# Side-chain preferences of a nanobody against a nuclear transport factor 2 family protein

The target is a nuclear transport factor 2 family protein from Steroidobacteraceae.

Target sequence: MQGNSQISAVVDRYFEGLYKGDVDLLRSVFHPQAQLFGEVRGKPYHNTLDGYLTAVAGRPSPHAKAEPFEMQLLSVEVVNQVASVRARCPMLGLIYIDFLSLANDGTGWRIVNKTFTHVDA

Starting nanobody, numbered sequentially: QVQLQESGGGLVQAGGSLRLSCAASGSISGFYGFGWYRQAPGKQRELVAVISEYGTYYADSVKGRFTISRDNAKNTVYLQMDSLRPEDTAVYYCNALRSAIGIDQYWGQGTQVTVSS

Predicted starting complex, target first:
């Protein structure tokens, strides 16, 4: 079936959620038990989904700051009911590189892990 | 480590008001932000409001009726709830993030709000 296009649709909603700071949209594309790991300015990062959504809601979104929308899907790999995605998300002064793990448990594709860093332009 | 305790819930008629408090056991100065969540029976927990150094956020369902605020001297976060509706009935939870990068998050045990017609 159309696993790659279904994954791209989830990632498009993720990008819109990031760009607009839309916590309901972001909640809809993440698994409720998702974990987020990474680094920001050299410091380790770890959060649960609820903590992440509180943080998103607590900051100005890229849209509210009139930033251009420049989120890009870089790669998708799908094997059966799991997928790996790499994305580039320039926002709020950083260029994030996201590694997203997705799974489909029969109720739809959701992001179960976000691992990320940021790079220089 | 910080402990959070909500209070101020109760039974109120539709159209009424309540003020919830979230008292922290230590200083909340320097925390990134605070949120109020709610969960009705049989529903998923939803984010209601957030206050941070960058401002406030409100869910669409409560905009114009609810106001989040904080008093750092009292280490307390408030949720003023006006024009209450039966659909606001839920357990309300306070959430605190020490930093945006996240491990140090804290939750209260919740306070019940019941809005009758």
């Amino acid at each position: 079936m159309q696993g790659n296009s279904q994954i791209s649709a989830v990632v498009d909603r993720y990008f819109e959620g990031l760009y607009k700071g839309d916590v309901d949209l972001l909640r809809s594309v993440f698994h409720p038990q998702a974990q987020l790991f990474g680094e920001v300015r050299g410091k380790p990062y770890h959060n649960t989904l609820d903590g992440y959504l509180t943080a998103v809601a607590g900051r100005p979104s890229p849209h509210a700051k009139a930033e251009p929308f420049e989120m890009q899907l870089l790669s998708v790999e799908v094997v059966n009911q799991v997928a790996s995605v790499r994305a580039r998300c320039p926002m709020l002064g950083l260029i994030y590189i996201d590694f997203l793990s997705l799974a489909n448990d029969g109720t739809g594709w959701r992001i179960v892990n976000k691992t990320f860093t940021h790079v220089d332009a | 480590q910080v402990q959070l305790q909500e209070s101020g819930g109760g039974l109120v008629q539709a159209g009424g008001s309540l003020r919830l408090s979230c008292a922290a056991s230590g200083s909340i100065s320097g925390f990134y932000g605070f949120g109020w969540y709610r969960q009705a029976p049989g529903k998923q927990r939803e984010l209601v409001a957030v206050i941070s150094e960058y401002g406030t956020y409100y869910a669409d369902s409560v905009k114009g009726r609810f106001t989040i605020s904080r008093d750092n001297a009292k280490n307390t976060v408030y949720l003023q709830m006006d024009s209450l509706r039966p659909e606001d009935t839920a357990v309300y939870y306070c959430n605190a993030l020490r930093s945006a990068i996240g491990i140090d998050q804290y939750w209260g045990q919740g306070t019940q709000v019941t809005v009758s017609s």

All structures and effects described here are computed, not measured, with each outcome drawn from a comparison of predicted interfaces.

## CDR3 and CDR2 along the target helix

Round 1 makes the swap I101D in the binder's CDR3, where Ile101 rests against target Val40, Lys43 and Tyr45. The variant gains predicted affinity and becomes the current lead. Asp101 only grazes target Val40, Tyr45 and Ala55. Elsewhere, binder Tyr37 engages target Thr54 more fully and binder Gln44 meets target Pro32, while hydrogen bonds to target Ala55 and Asn47 lapse. The benefit may come from this resettling more than from the aspartate's own contacts.

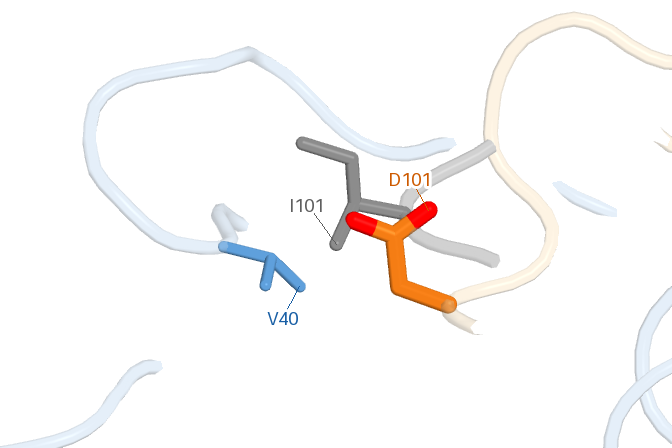
I101D beside target Val40, with the old binder laid onto the new pose, the old side chain gray, the new one orange and the target residue blue. Dashes in these pictures mark polar contacts in a single prediction; the text goes by what most predictions agree on, which may be fewer bonds.

Round 2 shortens a CDR3 amide with Q105N. Gln105 lies against target Gly51 and hydrogen-bonds to its backbone. Introduced into the current lead, the swap is a predicted setback for binding. Asn105 merely brushes target Asn47, probably because it is too short to reach the helix.

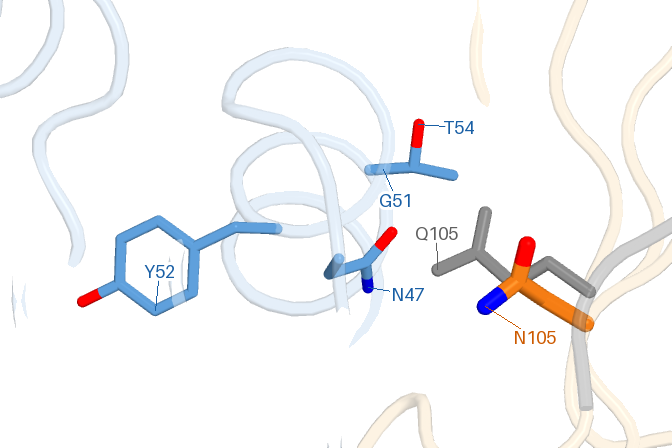
Q105N with target Asn47, Gly51, Tyr52 and Thr54.

Round 3 tests S52N in CDR2, where Ser52 sits against target Gly58 and hydrogen-bonds to its backbone. With this swap, the binder likely ranks far below the current lead. Asn52 bonds to the backbone of target Ala57 instead, and binder Tyr37, Val50 and Tyr54 give up some of their contact with the helix. The longer side chain appears to disturb a close fit.

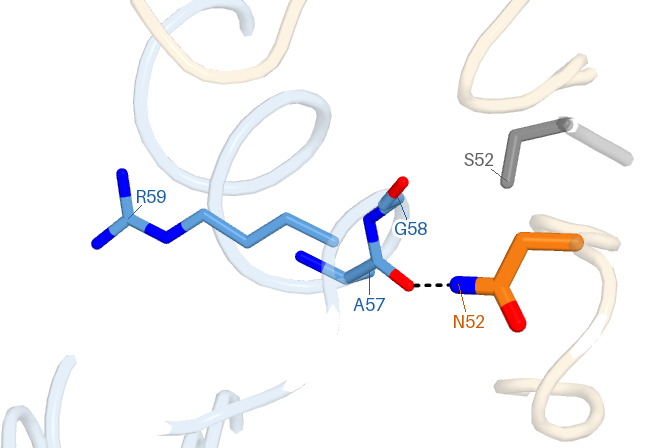
S52N with target Ala57, Gly58 and Arg59.

Round 4 places N95W at the base of CDR3, where Asn95 only skims target Thr54. The predicted binding outlook is strongly negative. Trp95 covers target Thr54 and Gly58, but binder Tyr32 shifts off Gly58, and the salt bridge from binder Arg45 to target Asp50 breaks. The indole seems to win its contacts at the expense of more valuable ones.

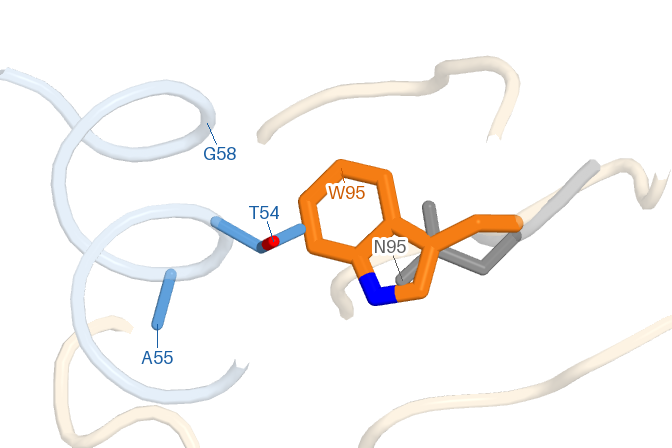
N95W with target Thr54, Ala55 and Gly58, the old binder superposed on the new pose.

## The surface around target Gly58, Arg59 and Pro60

Round 5 removes a CDR2 hydroxyl with Y54F. Binder Tyr54 spans target Gly58, Arg59 and Pro60, where the helix gives way to a loop. The swap is expected to make the binder looser than the current lead. Phe54 retains only Pro60, and binder Ile103 leaves target Val40. The hydroxyl may help position the ring, although no hydrogen bond to the target is modelled for it.

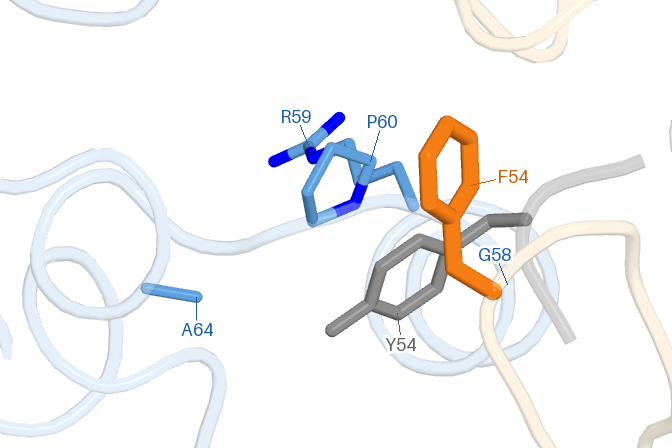
Y54F with target Gly58, Arg59, Pro60 and Ala64.

Round 6 turns to CDR1 with Y32E. Tyr32 leans on target Gly58 and hydrogen-bonds to its backbone. The variant is predicted to bind much more weakly than the current lead. Glu32 finds no lasting partner, and binder Tyr54 and Ile103 lose target Gly58 and Val40, respectively. A carboxylate is presumably a poor substitute for a ring over the exposed backbone of a glycine.

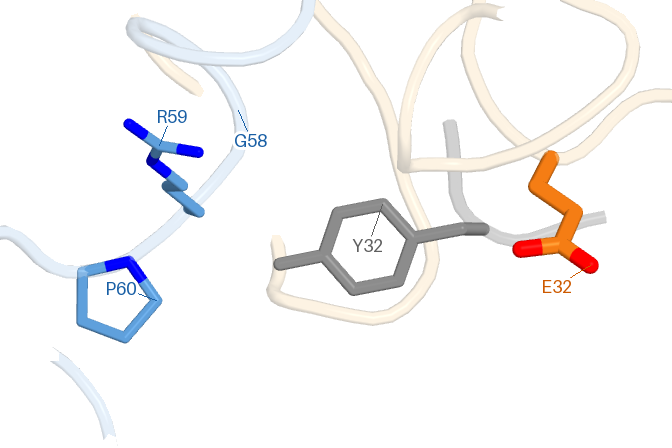
Y32E with target Gly58, Arg59 and Pro60.

Round 7 tries Y54R, again replacing the tyrosine that covers target Gly58 through Pro60. The result is a large loss of predicted affinity. Arg54 touches the same residues, so the contacts do not explain the drop. Repulsion from target Arg59 is one possibility.

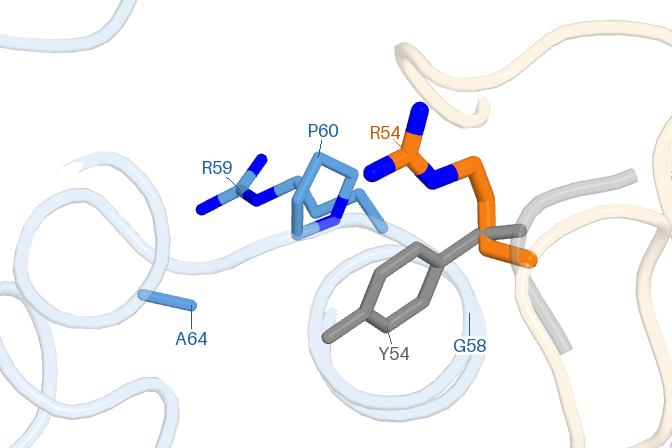
Y54R with target Gly58, Arg59, Pro60 and Ala64.

Round 8, Y32M, exchanges the ring on target Gly58 for a flexible hydrophobic chain. In this binder, the swap sets back predicted binding. Met32 settles on target Ala55, while binder Tyr54 and Ile103 lose the same contacts as with glutamate. Hydrophobicity alone apparently cannot replace the tyrosine.

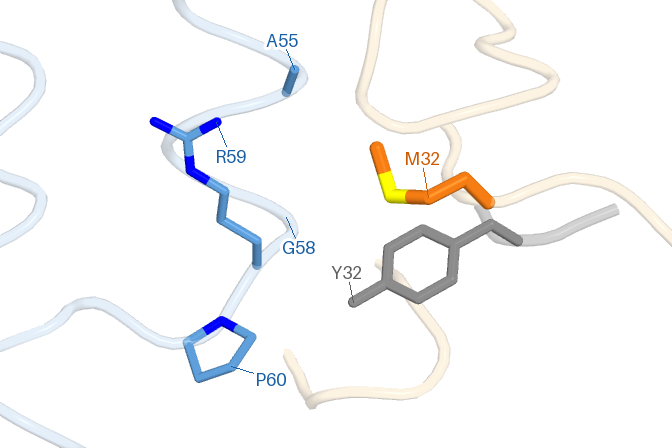
Y32M with target Ala55, Gly58, Arg59 and Pro60.

Round 9 introduces A100Y in CDR3, where Ala100 has only faint contact with target Ala55 and Arg59. The variant is expected to rank below the current lead as a binder. Tyr100 reaches target Arg59 and Pro60, but binder Tyr54 slips from target Gly58, which suggests that the added ring crowds an occupied surface.

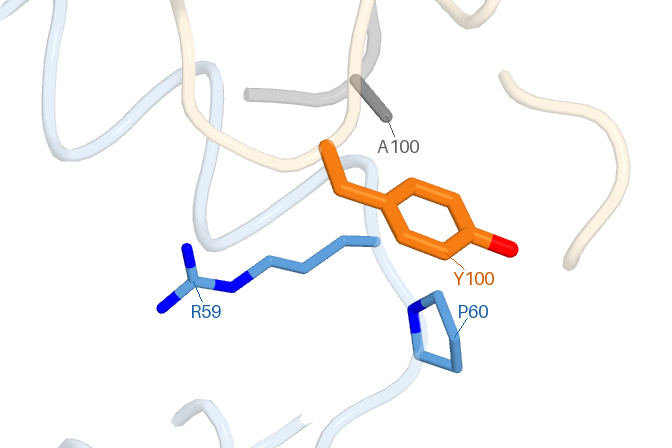
A100Y with target Arg59 and Pro60.

Round 10, Y32F, keeps the ring that lies on target Gly58 and removes its hydroxyl. The predicted binding outlook is neutral, and the current lead keeps its tyrosine. Phe32 covers target Gly58 and Arg59 without the hydrogen bond, while binder Tyr54 releases Arg59 and binder Ile103 releases target Val40. The ring seems to supply much of this position's value.

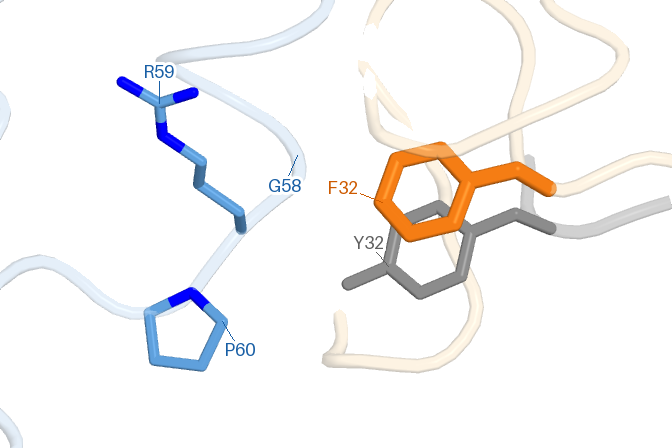
Y32F with target Gly58, Arg59 and Pro60.

Round 11, Y32R, puts a positive charge in place of the same tyrosine on target Gly58. The modelled binder is far looser than the current lead. Arg32 holds no stable contact with the target, and binder Tyr54 loses Gly58. Since glutamate fares similarly, this site probably disfavors a flexible charged chain of either sign.

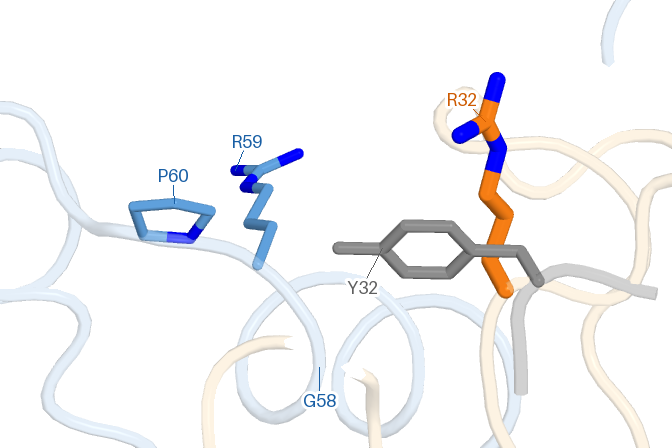
Y32R with target Gly58, Arg59 and Pro60.

## The middle of CDR3

Round 12 makes the swap S99D at a serine with no persistent target contact. The variant is predicted to bind more strongly and becomes the current lead, now carrying S99D/I101D. Asp99 also stays clear of the target, and binder Val50 and Ile103 lose target Thr54 and Val40, respectively, so direct contacts do not account for the gain. Longer-range attraction to the target's basic residues or a change in loop shape could contribute.

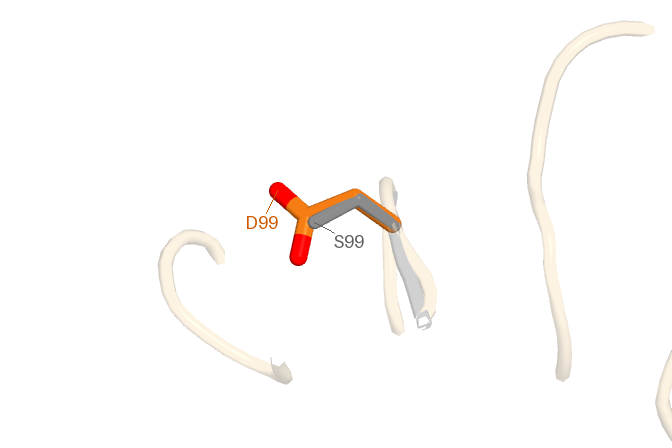
S99D, with no target residue near enough to be drawn.

Round 13 tests G102T at a glycine whose backbone hydrogen-bonds to target Asn47. The swap is a major setback for predicted binding. Thr102 only glances along target Pro44 through Asn47. Binder Tyr32 gains contacts, but Ile103 leaves target Lys43, Gln105 loses its bond to target Gly51, and Tyr37 no longer presses on target Thr54. Glycine probably permits a close approach to the strand that a branched residue cannot.

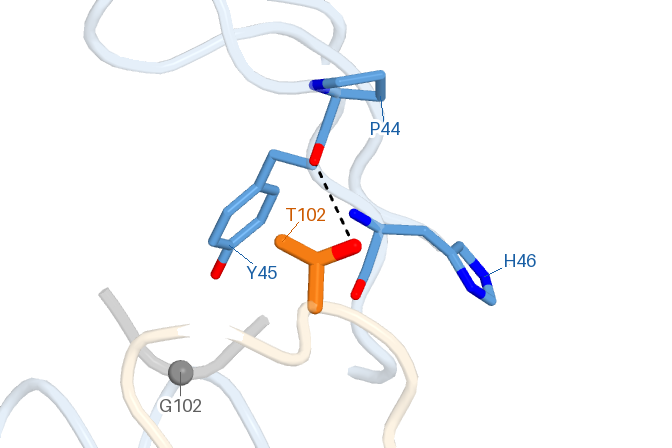
G102T with target Pro44, Tyr45 and His46, the old binder overlaid on the new pose.

## CDR1 and CDR2 at the junction of helix and loop

Round 14, Y32W, enlarges the aromatic residue that covers and hydrogen-bonds to target Gly58. With tryptophan, the binder is predicted to rank below the current lead. Trp32 rests on target Gly58 and Arg59 without the bond, and its extra surface apparently does not compensate.

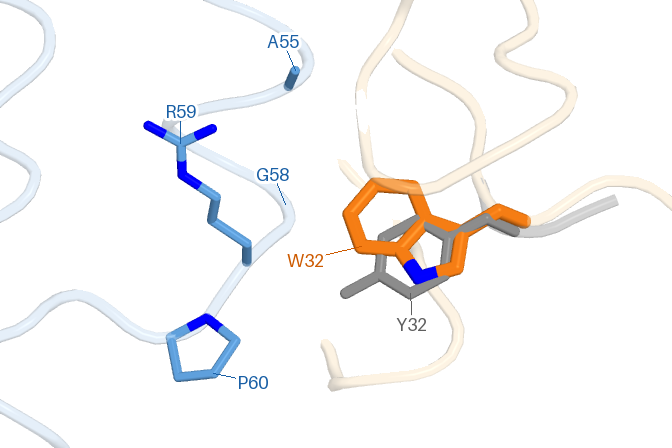
Y32W with target Ala55, Gly58, Arg59 and Pro60.

Round 15 introduces G55V in CDR2, where Gly55 has no consistent contact with the target. The computed binding outlook is negative. Val55 meets target Gly58, Arg59 and Pro60, while binder Tyr54 loses Arg59 and the backbone of binder Arg45 loses its bond to target Arg27. As with A100Y, new bulk may compete with Tyr54.

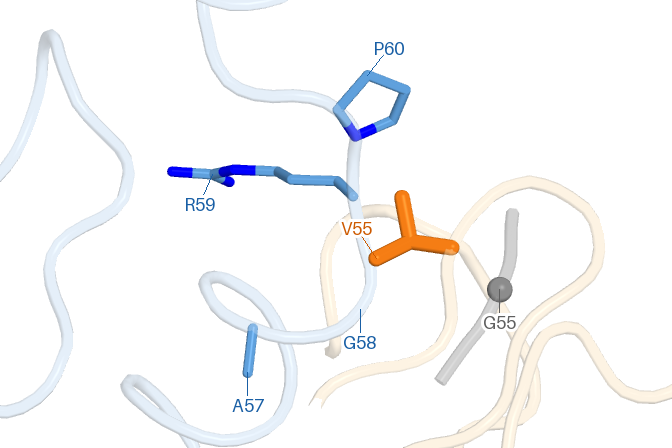
G55V with target Ala57, Gly58, Arg59 and Pro60.

Round 16 repeats Y32F at the tyrosine bonded to target Gly58, this time with Asp99 present. The swap is now expected to give a looser binder than the current lead. Phe32 again covers target Gly58 and Arg59 without the bond, and binder Tyr54 again releases Arg59. The contacts do not clearly explain the difference from round 10, but the hydroxyl's value may depend on the rest of the binder.

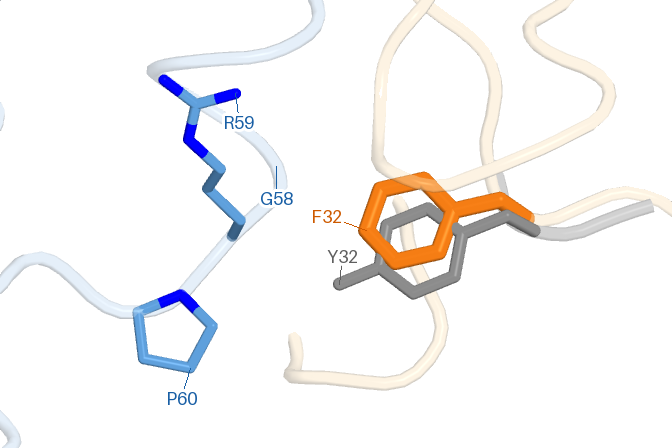
Y32F shown with target Gly58, Arg59 and Pro60.

Round 17, S52Q, replaces the serine bonded to the backbone of target Gly58 with a long amide. The variant is predicted to show far weaker binding than the current lead. The complex cannot be modelled reliably, so no new contacts can be described. Together with S52N, the result suggests that there is little spare room here.

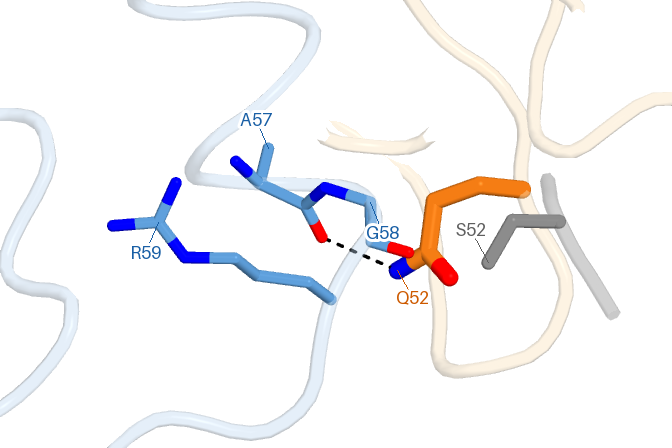
S52Q with target Ala57, Gly58 and Arg59.

## The interface as a whole

The best design is S99D/I101D. It ranks far above the start in predicted binding, and its interface is modelled with moderate confidence.

Final sequence: QVQLQESGGGLVQAGGSLRLSCAASGSISGFYGFGWYRQAPGKQRELVAVISEYGTYYADSVKGRFTISRDNAKNTVYLQMDSLRPEDTAVYYCNALRDADGIDQYWGQGTQVTVSS

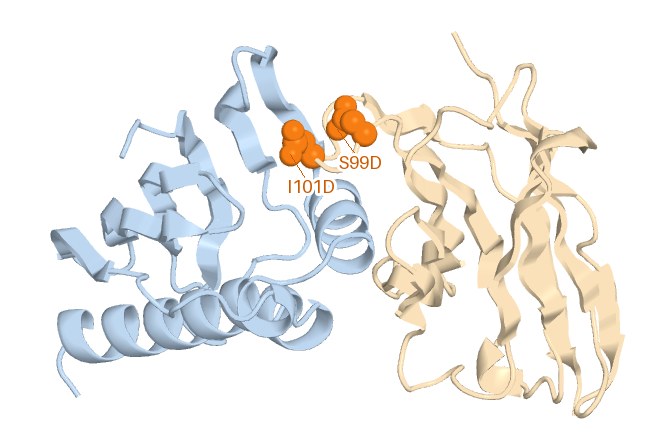
The final complex, with the target pale blue, the binder pale orange and the S99D/I101D side chains as orange spheres.

The predictions favor a binder that fits closely along the target helix from Asp50 to Gly58. In the framework, Tyr37 hydrogen-bonds to target Asp50 and Thr54, Arg45 forms a salt bridge with Asp50, and Trp107 lies against that same aspartate. Binder Leu47, Val50, Tyr57 and Leu97 add nonpolar contacts with the helix and target Val23. None of these positions is varied, so their importance is inferred from the structure alone.

Around target Gly58, the favored binder residues are a small serine at 52 and tyrosines at 32 and 54, with Phe32 at best an equal. In CDR3, the predictions prefer glycine at 102, the reach of glutamine at 105, and aspartates at 99 and 101. In the final model, Asp101 rests on target Val40 and forms a salt bridge with target Arg41.

The swaps to avoid, on these predictions, are charged residues at 32, arginine at 54, longer amides at 52, and added bulk at 55, 95, 100 or 102. Several of these create new contacts yet lower predicted affinity, apparently because they unsettle contacts that the binder already has.